# A nanobody against a DUF2190 family protein

The nanobody covered a patch of strands and loops, bordered by a helix, on a DUF2190 family protein from Rhodospirillales. This surface mixed hydrophobic side chains with charged residues and exposed backbone. Every structure and effect described here was predicted, and none was measured.

Target sequence: MALTNDRDTVERRAPTIRDFGLAGGAVIHAGALAVLKDGWVRPGFTGTGLVAAGRAESRVDNSGGADGDRRVKVKAGTFRFDSATAPAADAITAADIGKVAYIVDDHTVARTDGAGTRSPAGLIWDVDASGVWVRIG

Starting nanobody: EVQLVESGGGLVQPGGSLRLSCTASGMTSDDYAMGWYRQAPGNQRELAATIIEGRPPNYADSVKGRFTISRDKNTVYLQMNSLKPEDTAVYYCHLFELEPGRGWQQYWGQGTQVTVSS

Backbone model:
Amino acid sequence: MALTNDRDTVERRAPTIRDFGLAGGAVIHAGALAVLKDGWVRPGFTGTGLVAAGRAESRVDNSGGADGDRRVKVKAGTFRFDSATAPAADAITAADIGKVAYIVDDHTVARTDGAGTRSPAGLIWDVDASGVWVRIG
Amino acid sequence: EVQLVESGGGLVQPGGSLRLSCTASGMTSDDYAMGWYRQAPGNQRELAATIIEGRPPNYADSVKGRFTISRDKNTVYLQMNSLKPEDTAVYYCHLFELEPGRGWQQYWGQGTQVTVSS
């Protein structure tokens, strides 16, 4: 039951990076907010039922392919995205640290769920002059 | 299944104090944020306070200096001092948990009524 000696418990390298099939017809850019919908990764968009998966680590072009013909590496972590600027109610400021950030598109998050039209991106970790730091994935 | 149980609401005179508590259970990890939101009649639900491990607590401007959020493991507290009639609202416990394979998931308590009236 209990260990009687030290153990070399092996860690898997980069457990925060996962490889996903890219949706058919999609093009995703390095740095994009990547979402899962129906088992496939897409660049972020306004929609319900999306699961934020992280940051796309490379550009992948599946514009001519079917679901899963191309794959993309996605990293979970805390990443900087742009805040929505309109309407003013959607703009994220330092007062919103600790709130839910909502997905607008593949690089933009908002303070509100857009009257039920958006999915959560993650936790607003910090806000500074460079943007909104969102913990995803 | 995550469950949130709030308590501590009630009727209080202006200038009075109340202490809300919320105990969470059913989380799949220790990796979650907790907070308190409130909703006055006719208004949208708004943040009152949040607490994230590793960051200072965050407060709405309307409650800074009067409300204090604190957390002991799976229980979050909101100490409300110098209460005003405009603090009258239903207060909801909020939990935001990062769940493996499902991403960030939100959970809400049933709410506890706070009424500030003479």
């Amino acid at each position: 039951m209990a260990l009687t000696n030290d153990r070399d418990t092996v860690e898997r390298r980069a457990p925060t990076i996962r490889d996903f099939g890219l949706a058919g017809g999609a093009v995703i850019h390095a740095g994009a907010l990547a979402v899962l919908k129906d088992g496939w990764v897409r660049p972020g968009f306004t929609g319900t039922g999306l699961v934020a998966a992280g940051r796309a680590e490379s550009r992948v072009d599946n514009s001519g392919g079917a679901d899963g013909d191309r794959r993309v590496k996605v990293k979970a972590g805390t990443f900087r995205f742009d805040s929505a600027t309109a309407p003013a109610a959607d703009a994220i400021t330092a007062a919103d640290i600790g709130k839910v950030a909502y997905i607008v598109d593949d690089h933009t998050v908002a303070r509100t769920d857009g009257a039920g039209t958006r999915s959560p991106a993650g936790l607003i970790w910090d806000v500074d002059a460079s943007g909104v730091w969102v913990r995803i994935g | 299944e995550v469950q949130l149980v709030e308590s501590g609401g009630g009727l209080v005179q202006p200038g009075g104090s109340l202490r809300l508590s919320c105990t969470a259970s059913g989380m799949t990890s220790d990796d979650y944020a907790m907070g308190w939101y409130r909703q006055a009649p006719g208004n949208q639900r708004e943040l009152a306070a949040t607490i994230i491990e590793g960051r200072p607590p965050n407060y709405a401007d309307s409650v800074k200096g009067r409300f204090t959020i604190s957390r002991d493991k799976n229980t979050v507290y909101l100490q409300m001092n110098s209460l005003k009639p405009e603090d009258t609202a239903v207060y909801y416990c909020h939990l935001f948990e990062l769940e493996p394979g499902r991403g960030w998931q939100q959970y809400w308590g049933q709410g506890t009524q706070v009424t500030v009236s003479s």

Residues are numbered sequentially along each chain, without an antibody numbering scheme. In the starting model, CDR3 lay across the target's Val100, Gly122 and Leu123, CDR2 reached from its Ala95 to its Trp125 and Asp126, and CDR1 met its Arg135.

## Around the target's Leu123

The first round tried I52W in CDR2, where the isoleucine rested against the target's Gly98, Leu123 and Trp125. Predicted affinity fell sharply, and the nanobody could no longer be placed reliably. The indole was probably too large for a space bounded by those residues.

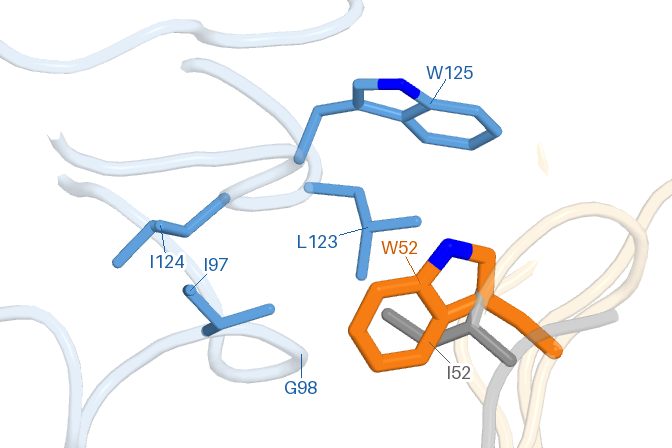
I52W beside the target's Gly98, Leu123 and Trp125, with the old side chain gray, the new one orange and target residues blue. Here and below, any dashes link polar atoms that lie close in one sampled model; the discussion ignores those that don't recur across predictions.

Next came A33V in CDR1, at an alanine that only grazed the target's Leu123. Predicted affinity rose, and this variant became the current lead. Valine packed properly against Leu123, suggesting that its extra methyl groups filled a small hydrophobic gap.

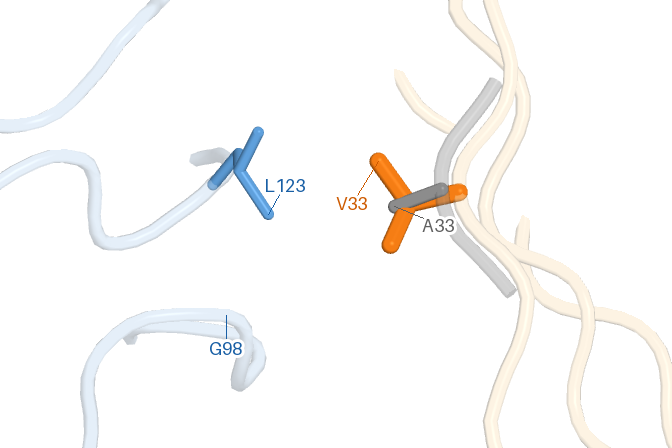
A33V with the target's Gly98 and Leu123.

W104F altered a CDR3 tryptophan that lay over the target's Gly122, Leu123 and Arg135 and hydrogen-bonded to the Arg135 backbone. The mutation was expected to hurt badly, and no convincing complex emerged. Phenylalanine has a smaller face and lacks the indole NH, so it likely gave up both packing and the hydrogen bond.

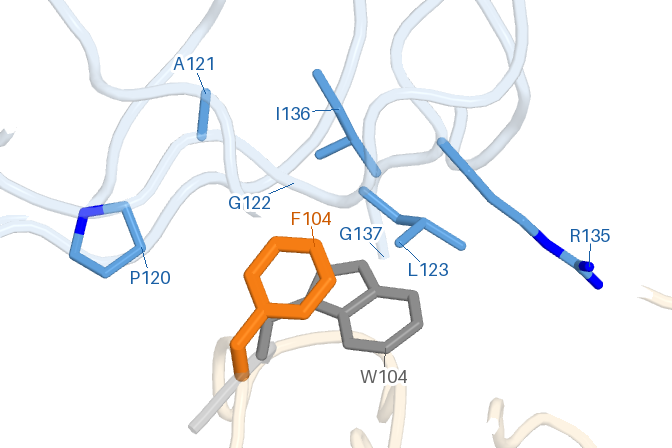
W104F near the target's Gly122, Leu123, Arg135 and Gly137.

## The helix edge and the surface beneath the loops

In CDR2, N58D replaced an asparagine that hydrogen-bonded to the backbone of the target's Ala95 and Ile97. Predicted affinity dropped steeply, leaving the binding mode uncertain. Aspartate cannot donate a hydrogen bond to a backbone carbonyl, and its charge may also have been unwelcome near the target's Asp96.

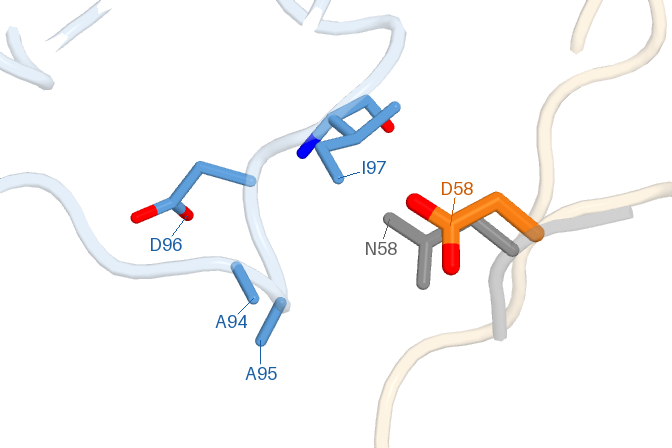
N58D laid onto the earlier design's pose, beside target residues Ala94 to Ile97.

The following round made L98W in CDR3, where leucine touched Gly137, the last residue of the target sequence. This brought a large fall in predicted affinity. Tryptophan still touched Gly137, so the contacts did not explain the loss, although its bulk may have strained the loop.

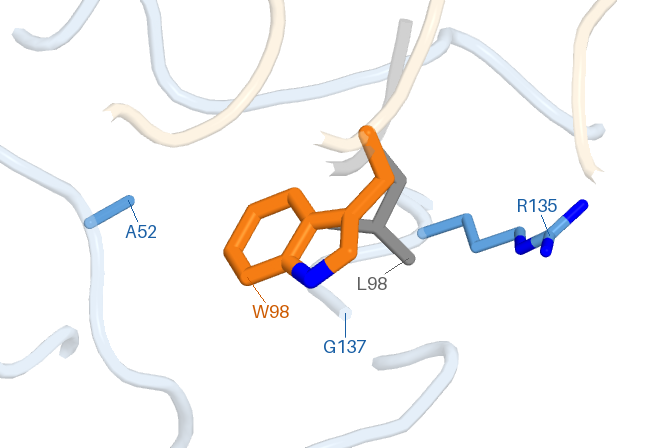
L98W with the target's Ala52, Arg135 and Gly137.

F96I changed the CDR3 phenylalanine that spanned the target's Val100, Pro120, Gly122 and Leu123. Predicted affinity was essentially unchanged, and the current lead kept phenylalanine. Isoleucine reached only Val100 and Leu123, while the nanobody's Ile52 lost its own contact with Leu123. The ring's broad packing apparently brought little net benefit.

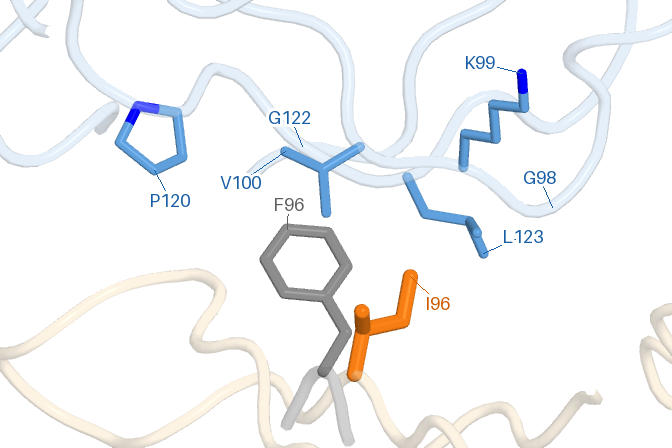
F96I among the target's Val100, Pro120, Gly122 and Leu123.

Back in CDR2, R55N exchanged an arginine that formed a salt bridge with the target's Asp126. Predicted affinity fell. The asparagine made no lasting contact with the target, presumably because it had neither the reach nor the charge to engage Asp126.

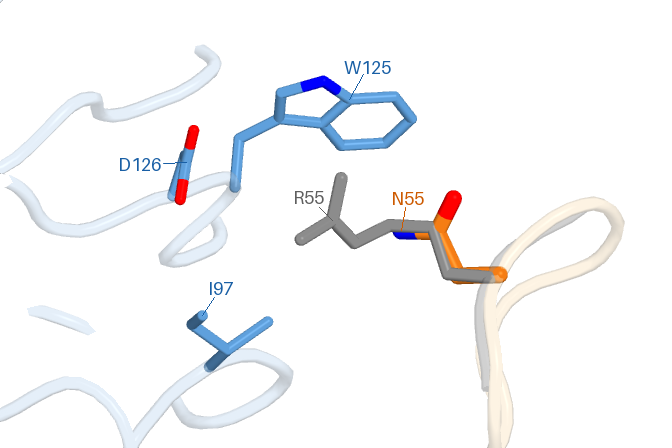
R55N near the target's Trp125 and Asp126.

Q106R was made at a CDR3 glutamine that leaned on the target's Val100 and hydrogen-bonded to its Tyr102. It was expected to hurt considerably. Arginine kept both interactions, so the contacts left the result unexplained. One possibility is that added positive charge was poorly tolerated near the target's Lys99.

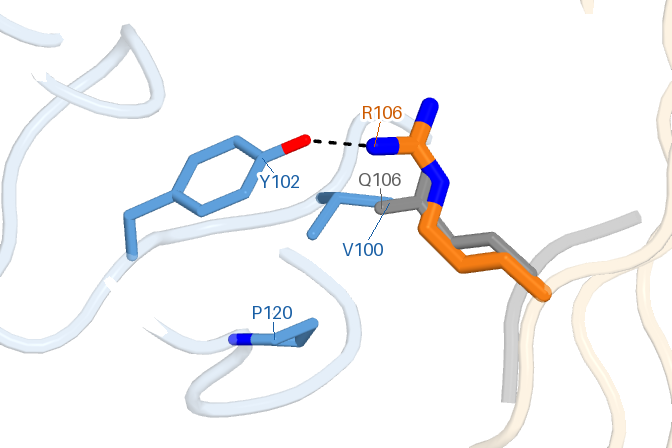
Q106R with the target's Val100, Tyr102 and Pro120.

With L98I, the nanobody leucine against the target's Gly137 was swapped for its isomer. Predicted affinity declined, though less than with tryptophan. The Gly137 contact again survived and offered no explanation. Leucine's shape may simply have suited the loop better than a β-branched or bulkier side chain.

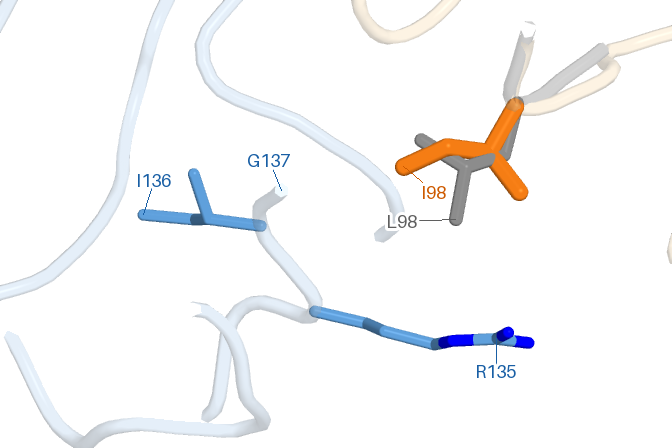
L98I beside the target's Arg135, Ile136 and Gly137.

## The CDR3 tip and CDR1

R102Y changed a CDR3 arginine that only brushed the target's Val51. The mutation was expected to hurt. Tyrosine made the same marginal contact, so the cause was unclear and may have lain in the lost charge or the loop's conformation.

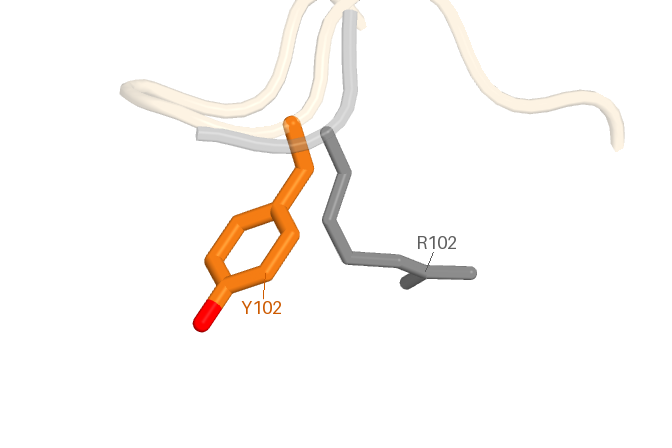
R102Y, with no target residue close enough to be drawn.

V33E revisited the CDR1 valine that sat against the target's Leu123. Predicted affinity fell a long way, and the model settled on no dependable arrangement. A carboxylate pressed against leucine would shed water with little in return, which fits the preference for valine over alanine here.

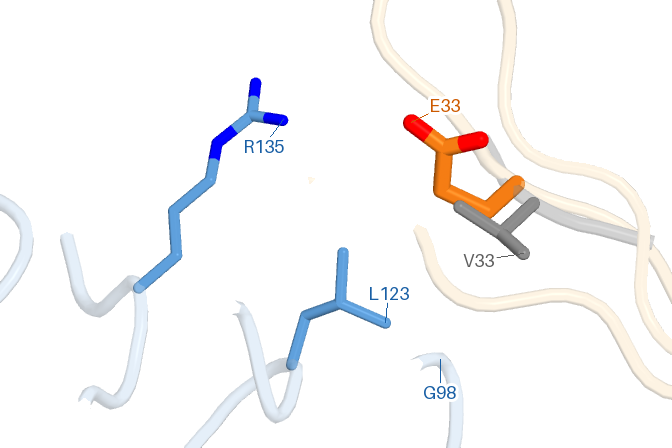
V33E with the target's Gly98, Leu123 and Arg135.

R102P returned to the nanobody arginine at the fringe of the target's Val51. The predicted loss of affinity was large, and the complex became poorly defined. Proline restricts the backbone and removes its NH, so it may have distorted the loop that presents the nanobody's Trp104. Like tyrosine, it also removed a positive charge.

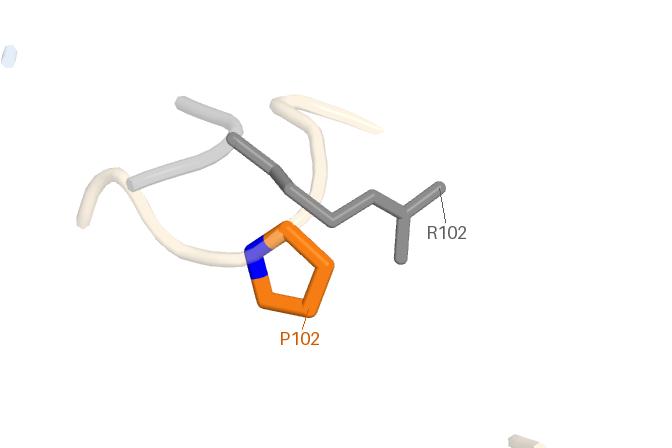
R102P laid onto the earlier design's pose, with no target residue near enough to show.

In CDR1, D31G replaced the aspartate that formed a salt bridge with the target's Arg135. This was expected to hurt severely, and no trustworthy placement was found. Loss of the charge pair was the likeliest cause, though glycine could also have loosened the loop.

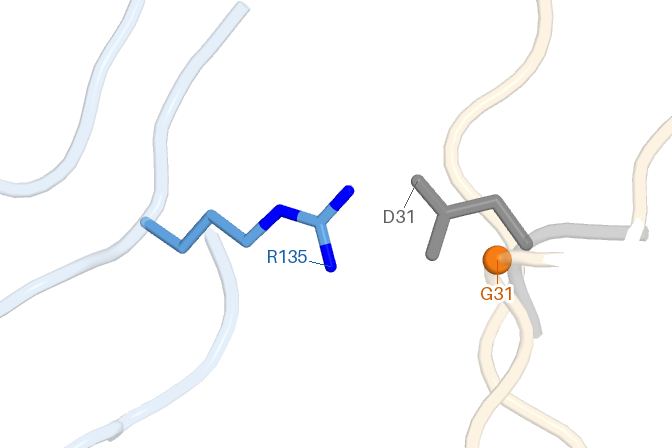
D31G opposite the target's Arg135.

## From the target's Ala94 across to Arg135

N58R went back to the CDR2 asparagine bonded to the backbone of the target's Ala95 and Ile97. Predicted affinity rose, and Arg58 joined Val33 in the current lead. The arginine hydrogen-bonded to the backbone of the target's Ala94 and lay along Ile97. Taken with the aspartate result, this suggested that the helix edge favored a hydrogen-bond donor, perhaps with a further benefit from length and positive charge.

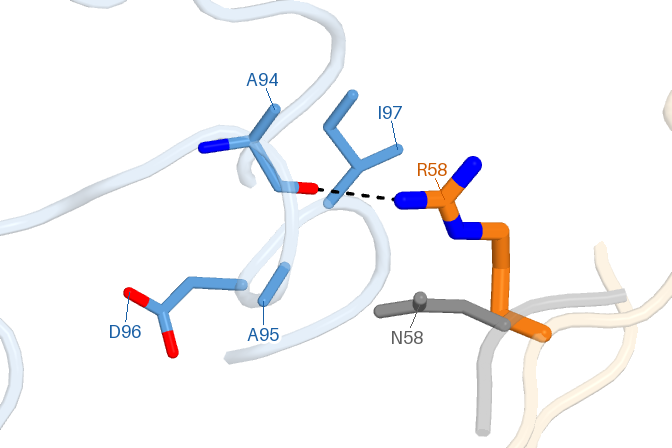
N58R alongside the target's Ala94, Ala95, Asp96 and Ile97.

F96W enlarged the CDR3 ring that covered the target's Val100, Pro120, Gly122 and Leu123. A steep fall in predicted affinity followed. Tryptophan touched only Val100, the nanobody's Gln106 lost its hold on Val100 and Tyr102, and its Thr50 left the target's Gly98. A salt bridge gained between the nanobody's Arg55 and the target's Asp126 did not compensate. The larger ring probably wedged this part of the interface apart.

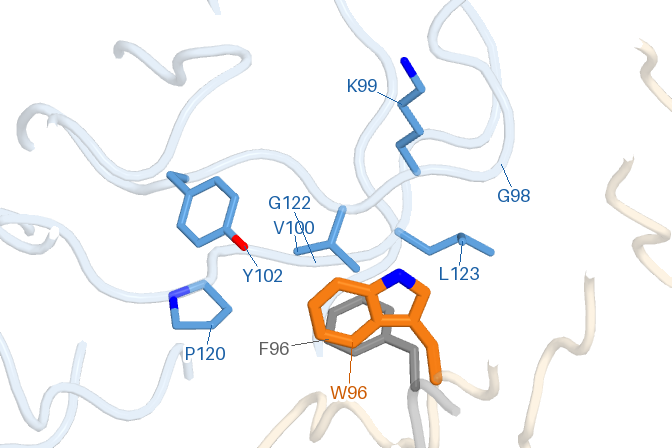
F96W amid the target's Gly98, Val100, Tyr102 and Leu123.

F96S put a small polar residue in place of that same phenylalanine, with its contacts from the target's Val100 to Leu123. Predicted affinity rose sharply, and Ser96 was carried into the current lead. Serine hydrogen-bonded to the backbone of the target's Gly98, and the surrounding contacts shifted. The nanobody's Val33 now reached Gly98 while its Thr50 lost that contact. In the framework, Tyr37 met the target's Lys99, and Leu47 moved from Lys99 to Ala95.

Removing the ring may have let the nanobody settle into a better fit. Since isoleucine had made no real difference, a modest reduction in size seemed insufficient, and the gain probably needed a much smaller side chain, the new hydrogen bond, or both.

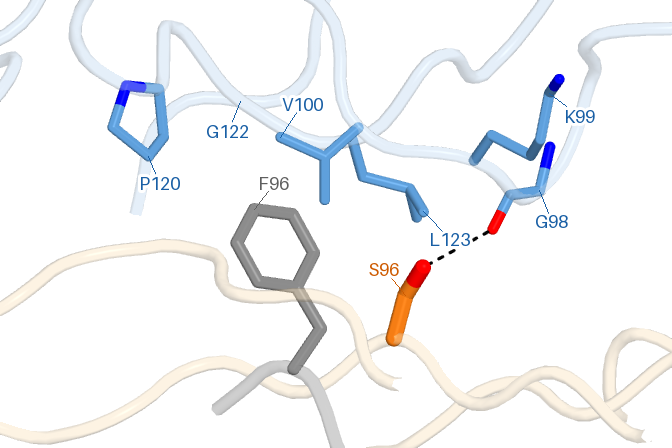
F96S with the target's Gly98, Lys99, Val100 and Leu123.

D31A replaced the CDR1 aspartate paired with the target's Arg135. Predicted affinity fell heavily, and the nanobody's position was left unresolved. Alanine lacks glycine's unusual flexibility, so the shared outcome pointed to the missing carboxylate as the cause.

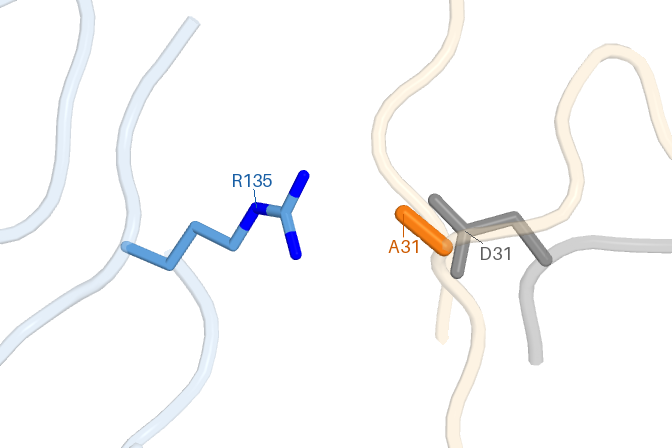
D31A facing the target's Arg135.

## The interface as a whole

The best design carried A33V, N58R and F96S. Its predicted affinity was far above that of the starting nanobody, and its interface was modelled with confidence.

Final nanobody: EVQLVESGGGLVQPGGSLRLSCTASGMTSDDYVMGWYRQAPGNQRELAATIIEGRPPRYADSVKGRFTISRDKNTVYLQMNSLKPEDTAVYYCHLSELEPGRGWQQYWGQGTQVTVSS

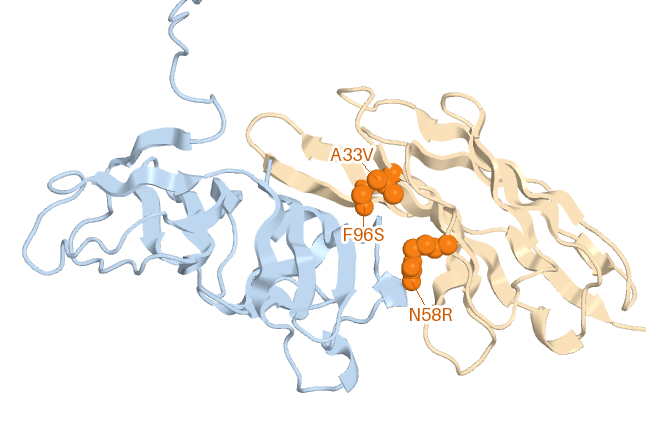
The final complex, with the target pale blue, the nanobody pale orange and the side chains of Val33, Arg58 and Ser96 as orange spheres.

The predictions favored closely fitted hydrophobic side chains around the target's Leu123 and Trp125, supplied by the nanobody's Val33, Ile52 and Trp104. They also favored side chains able to donate hydrogen bonds to exposed target backbone: a long arginine at 58 for Ala94, a small serine at 96 for Gly98, and the indole at 104 for Arg135 and Gly137. Around these, the preferred nanobody residues were Asp31 opposite the target's Arg135, Gln106 at its Val100 and Tyr102, and Leu98 against its Gly137. The nanobody's Arg55 was also worth keeping, although in the final model it engaged the target's Trp125 rather than Asp126.

The predictions disfavored tryptophan at nanobody positions 52, 96 and 98, acidic residues at 33 and 58, arginine at 106, and loss of the carboxylate at 31. Even the conservative changes L98I and W104F were expected to hurt, as was replacing Arg102 with tyrosine or proline, despite its slight contact. Broad packing alone was a poor guide on this surface, where position 96 was best served by a small polar side chain that reached the target's backbone.